User: An arginine juts from a loop beside the helices of this site on a DUF4129 domain-containing protein from Chloroflexota. The binder is an antibody Fv.

Target: MDKLPPGSGACCLPRVSGITYIQVGERGDSVGMSNLDTVFQQLFALRRRPEDTSDDELVGMARKYNYIPRQPAIEAEYAVALRRAYALFISRQEQ

Starting binder: VH: QVQLQQSGADLVRPGASVKLSCTASGFTITNYDMHWVKQRPEQGLEWIGRIDPANGNTKYAPKFQDKATLTADTSSNTAYLQLSSLTSEDTAVYYCGRGLHINSWGQGTTLTVSS VL: DIVMTQSQKLMSTSVGDRVSITCKASQIIYTEVAWYQQKPGQSPKPLIYLENTRNTGVPDRFTGSGSGTDFTLTINNVQSDDLADYFCLQYYSLPRTFGAGTKLELK

What meets that arginine?

Advisor: Numbering each chain sequentially, it is target R49, salt-bridged to heavy D33 and heavy D52. Nearby, target E51 pairs with heavy R50 and light R96, while heavy L100 and light Y30 rest on the helical surface. All structures and binding effects here are computed estimates, untested by experiment.

User: How does binding shift, if at all, with heavy N55→W?

Advisor: It is predicted to shift downward. The CDR-H2 asparagine only grazes target R47. Tryptophan may be too bulky there, but the variant has no reliable pose to show it.

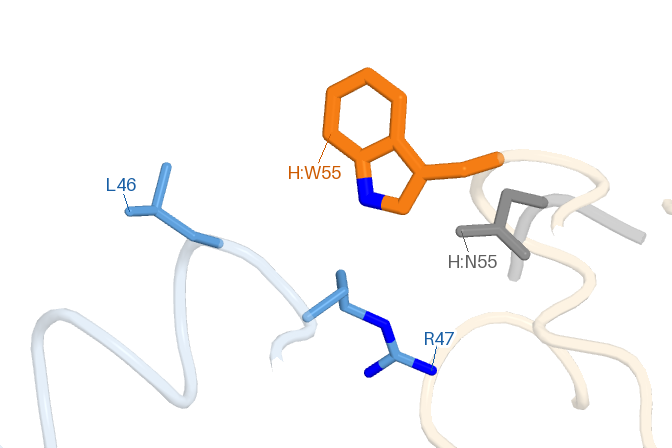
Heavy N55→W near target L46 and R47, with the old side chain gray, the new orange and the target's residues blue. Dashes in these pictures mark polar contacts in a single prediction; the text counts only contacts that most of the models share.

User: Would you keep light R96→S or drop it?

Advisor: Drop it; predicted binding suffers greatly. The CDR-L3 arginine forms a salt bridge with target E51. Serine's placement is uncertain, but it lacks the charge and reach for that pairing, which probably explains the loss.

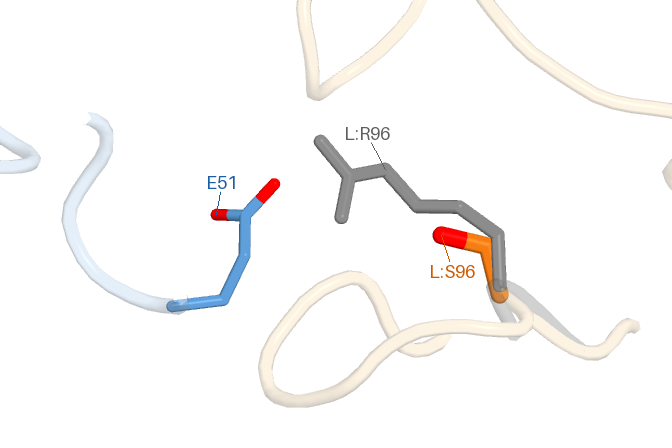
Light R96→S beside target E51, overlaid on the incumbent's pose.

User: Does heavy D52→E bind more tightly than the incumbent, our best design so far?

Advisor: No, less tightly, by prediction. This CDR-H2 aspartate lies against target R47 and R49 and bridges both. Glutamate keeps the charge yet yields no dependable pose, suggesting that its extra carbon misplaces the acid.

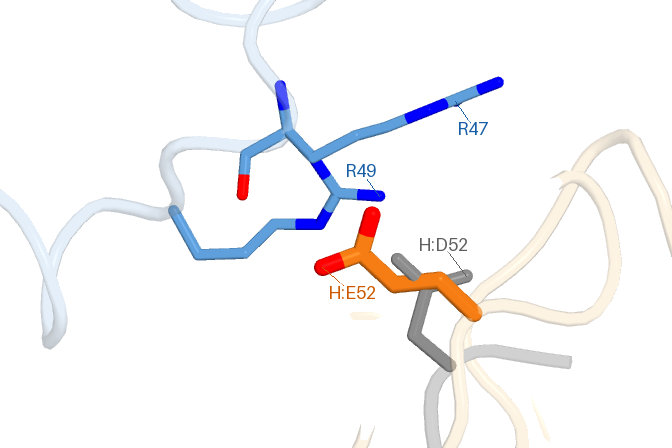
Heavy D52→E with target R47 and R49.

User: Does heavy K59→N with light Y92→R leave binding unchanged?

Advisor: No, modelled binding goes down sharply. Heavy K59 only brushes target D52, and light Y92 skims target E51 and R83. Such faint contacts don't explain the drop, the new ones are unresolved, and neither swap is tested alone.

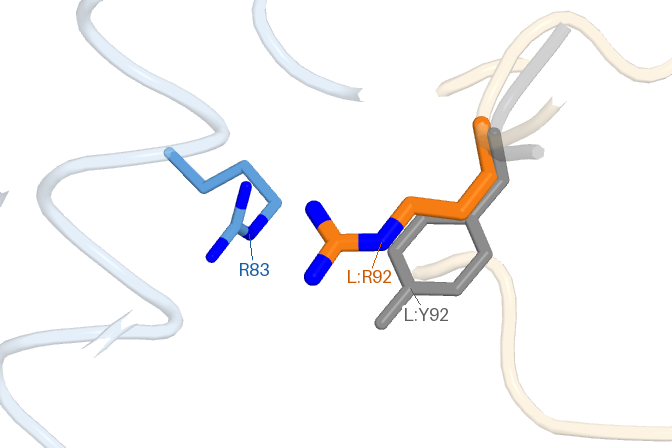
Light Y92→R near target R83, overlaid on the incumbent's pose.

User: Compared with the incumbent, does heavy A54→G with light R96→G improve binding?

Advisor: No, expected binding declines steeply. Heavy A54 sits against target R47, and glycine offers no side chain to replace either that contact or the bridge to target E51. The pose is uncertain, but the serine trial suggests that losing light R96 could suffice.

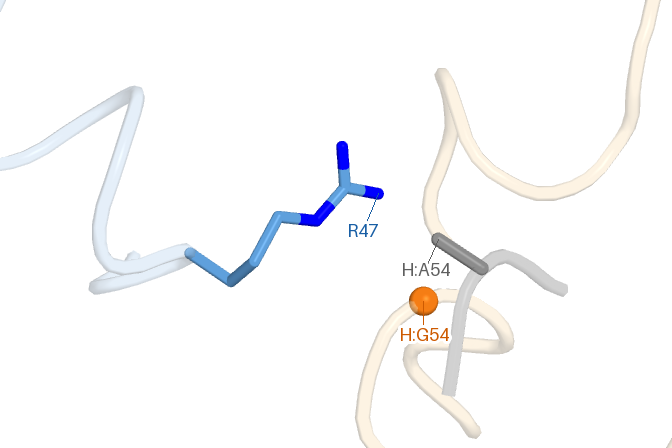
Heavy A54→G beside target R47.

User: Which way, if any, does light Y30→D move binding?

Advisor: Far downward, in the prediction. The CDR-L1 tyrosine leans on target V80 and R84. Aspartate cannot be placed with confidence; although an acid might suit the nearby arginines, this one may be too short to cover the valine.

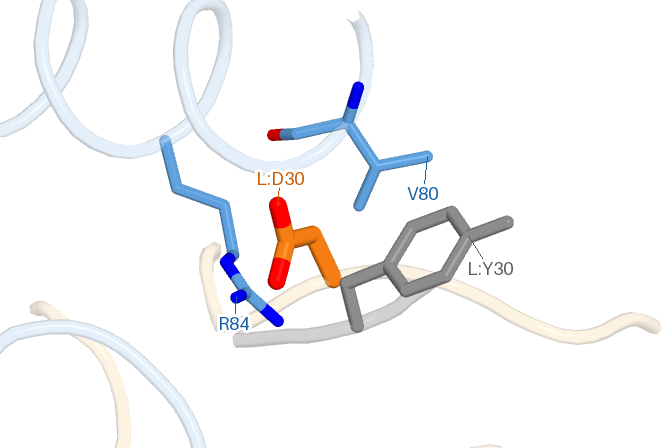
Light Y30→D with target V80 and R84, overlaid on the incumbent's pose.

User: Is heavy R50→Y with light Y92→P one to keep or drop?

Advisor: Drop it; computed binding suffers. Heavy R50 bridges target E51 and D52, despite lying near the like-charged target R49. Tyrosine cannot form those bridges, and proline may distort CDR-L3. With no trustworthy pose, either could be responsible.

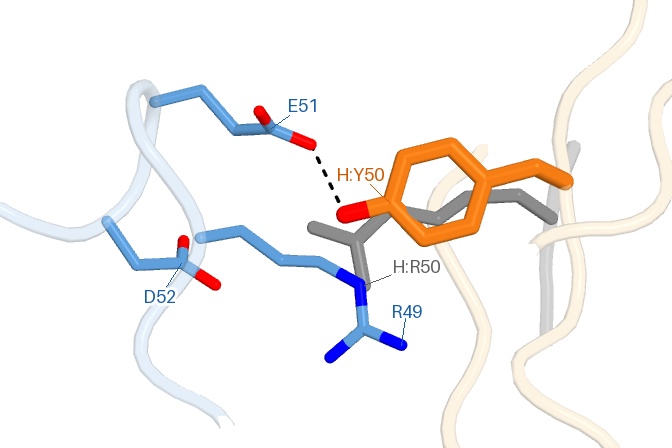
Heavy R50→Y among target R49, E51 and D52.

User: Does heavy L100→D grip more tightly than the incumbent?

Advisor: No, it is predicted to grip far less tightly. This CDR-H3 leucine nestles against target P50, A87 and I90, with a backbone hydrogen bond to target E94. The new contacts are unknown, but burying a charge in that nonpolar patch is probably costly.

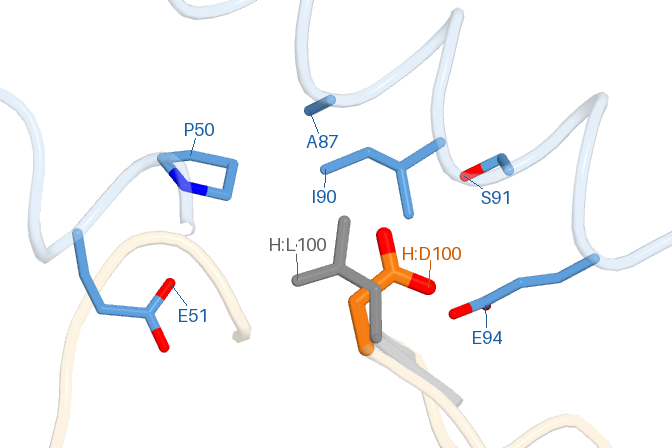
Heavy L100→D near target P50, A87, I90 and E94, overlaid on the incumbent's pose.

User: Is binding unchanged by heavy R50→K with heavy D52→S?

Advisor: No, predicted binding goes down. The original pair bridges target E51 and D52 on one side and target R47 and R49 on the other. Lysine stays positive but lacks arginine's broad hydrogen-bonding tip, while serine gives up a negative charge. No clear pose emerges, and their effects cannot be separated.

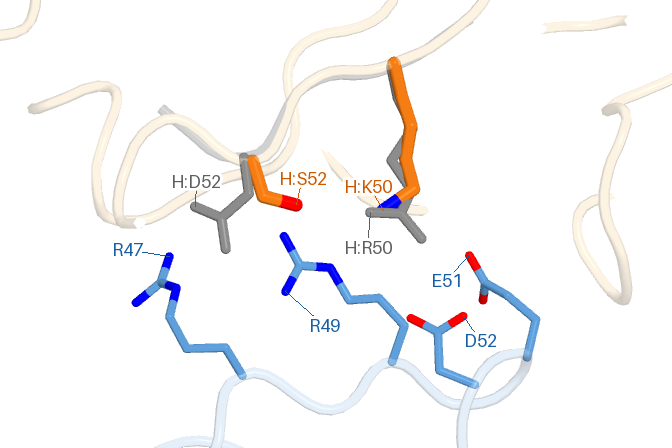
Heavy R50→K and heavy D52→S with target R47, R49, E51 and D52, overlaid on the incumbent's pose.

User: Does heavy L100→V improve on the incumbent?

Advisor: No, modelled binding declines. Valine's placement is unsettled, but it may fall short of the target P50, A87 and I90 patch that leucine fills. Staying nonpolar plausibly makes it less damaging than aspartate.

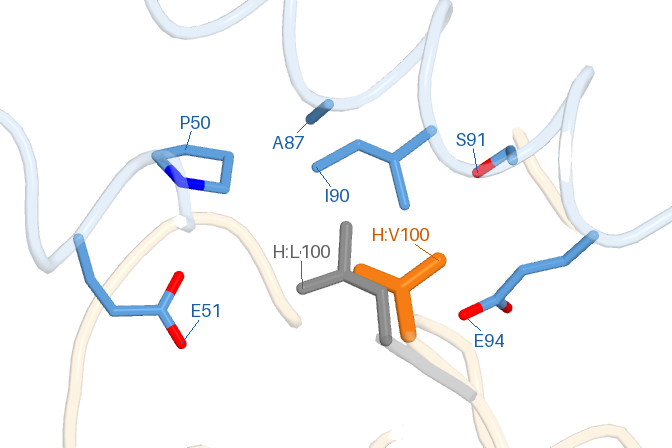
Heavy L100→V near target P50, A87, I90 and E94.

User: How does binding shift, if at all, with light Y30→W?

Advisor: It doesn't appreciably shift in the prediction, so the incumbent stays. Tryptophan keeps tyrosine's contact with target V80 but loses that with target R84, and heavy D33 now lies near the like-charged target E51. Covering the valine may be this position's main job.

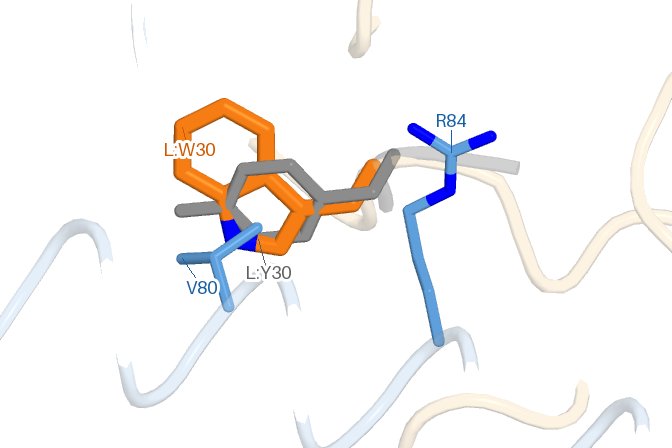
Light Y30→W with target V80 and R84.

User: Would you keep or drop heavy D52→Y?

Advisor: Drop it; expected binding suffers badly. The acid bridging target R47 and R49 becomes a large neutral ring. Lost charge pairing and crowding are likely causes, though no firm pose supports either.

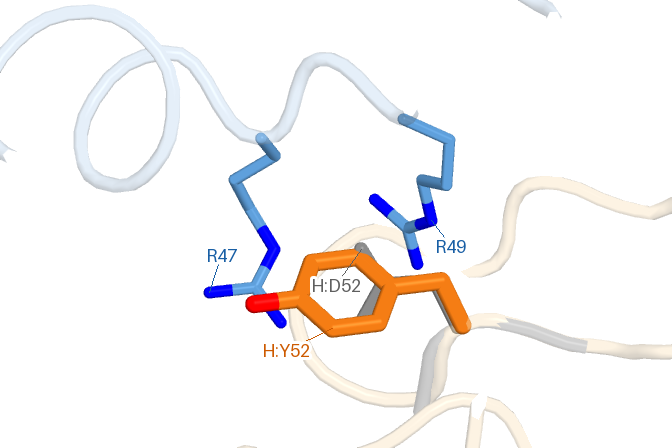
Heavy D52→Y with target R47 and R49, overlaid on the incumbent's pose.

User: Does heavy D33→A bind more tightly than the incumbent?

Advisor: No, less tightly, as computed. The CDR-H1 aspartate touches target R49 and pairs with its charge. Alanine's contacts are unresolved, but the result suggests that this arginine benefits from having both acidic partners.

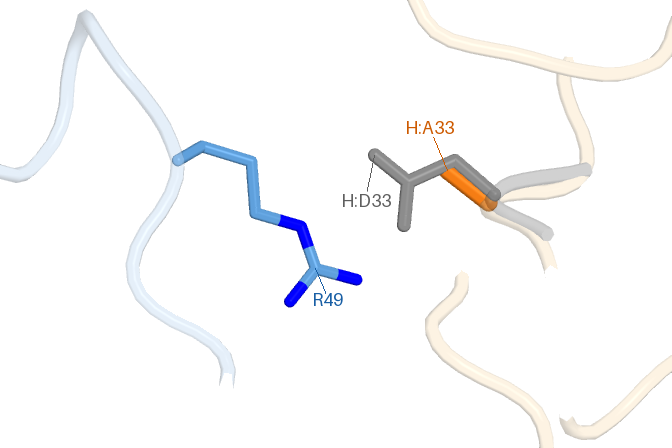
Heavy D33→A beside target R49, overlaid on the incumbent's pose.

User: Does heavy N103→F with light L50→V leave binding unchanged?

Advisor: No, predicted binding goes down. Heavy N103 just reaches target E94 and Q95, while light L50 rests against target L88. Phenylalanine may suit that polar edge poorly, or valine may loosen the nonpolar contact. The pose is doubtful, and this trial cannot tell which.

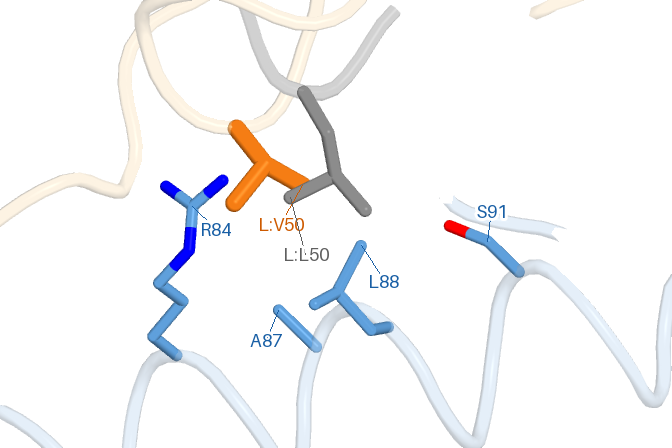
Light L50→V near target R84, A87, L88 and S91.

User: Against the incumbent, does light Y30→E with light E32→F improve binding?

Advisor: Yes, predicted binding improves greatly, and this becomes the incumbent. Light E32 only skirts target R83, R84 and A87, whereas phenylalanine settles against target P50, R83 and A87, plausibly extending the nonpolar contact around heavy L100. Light E30 gives up tyrosine's contact with target R84 but still reaches target V80, perhaps because it is longer than aspartate.

Elsewhere, light L50 gains contact with target A87, and light T56 hydrogen-bonds to target Q95. Target R47 loses its backbone hydrogen bond from heavy T30 and its packing against heavy D52 and A54. Neither swap is tested alone, so the gain belongs to the pair.

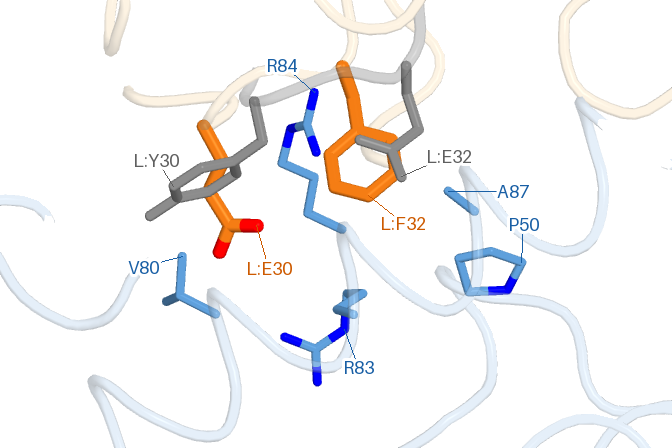
Light Y30→E and light E32→F with target P50, V80, R83, R84 and A87.

User: Which way, if any, does light N52→D move binding?

Advisor: Upward from the new incumbent, by prediction, so the swap is carried forward. The CDR-L2 asparagine hardly meets target R84, while aspartate forms a salt bridge with it. Adding a complementary charge with almost no change in shape probably accounts for the gain.

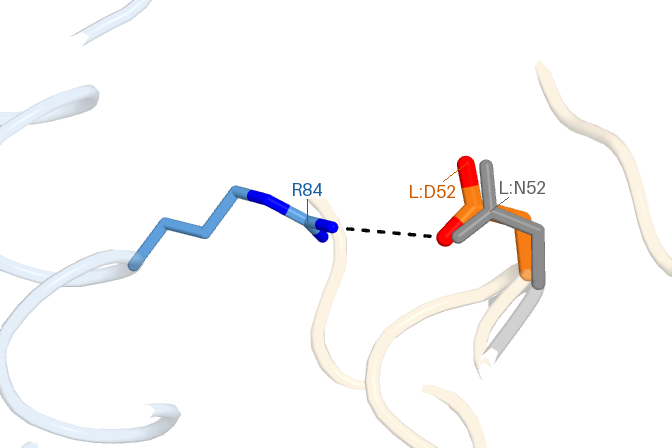
Light N52→D beside target R84.

User: Which design comes out best overall?

Advisor: The one carrying light Y30→E, E32→F and N52→D, with the heavy chain unchanged. It is predicted to bind far better than the start, and its interface is modelled with confidence.

Final binder: VH: QVQLQQSGADLVRPGASVKLSCTASGFTITNYDMHWVKQRPEQGLEWIGRIDPANGNTKYAPKFQDKATLTADTSSNTAYLQLSSLTSEDTAVYYCGRGLHINSWGQGTTLTVSS VL: DIVMTQSQKLMSTSVGDRVSITCKASQIIETFVAWYQQKPGQSPKPLIYLEDTRNTGVPDRFTGSGSGTDFTLTINNVQSDDLADYFCLQYYSLPRTFGAGTKLELK

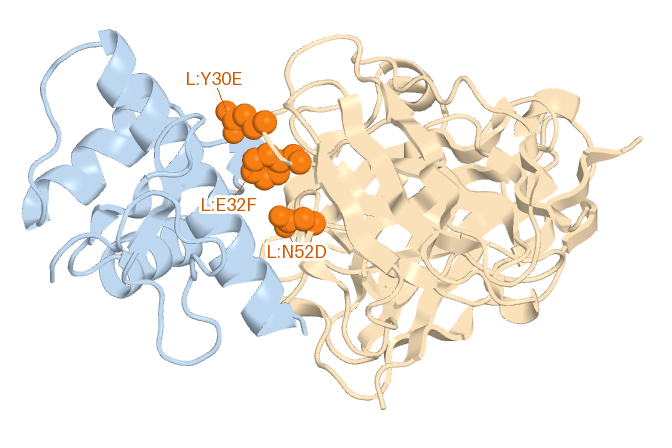
The final complex, with the target pale blue, the binder pale orange and the side chains that differ from the start as orange spheres.

User: What does this target want from a binder?

Advisor: The predictions favor a nonpolar center bordered by matched charges. Leucine at heavy 100 and phenylalanine at light 32 share the patch around target P50 and A87, with light L50 covering target A87 and L88. Light 30 appears to need enough length to reach target V80; in the final design its glutamate also bridges target R83.

Around that center, they favor aspartates at heavy 33 and 52 for target R49, the latter also serving target R47, and another at light 52 for target R84. Arginines at light 96 and heavy 50 meet target E51, with heavy R50 also reaching target D52. Polar residues in CDR-H3 and CDR-L2 add hydrogen bonds to target S91, E94 and Q95.

They disfavor removing those salt bridges, lengthening heavy D52 even with its charge intact, shortening or charging heavy L100, and placing aspartate at light 30 or tryptophan at heavy 55.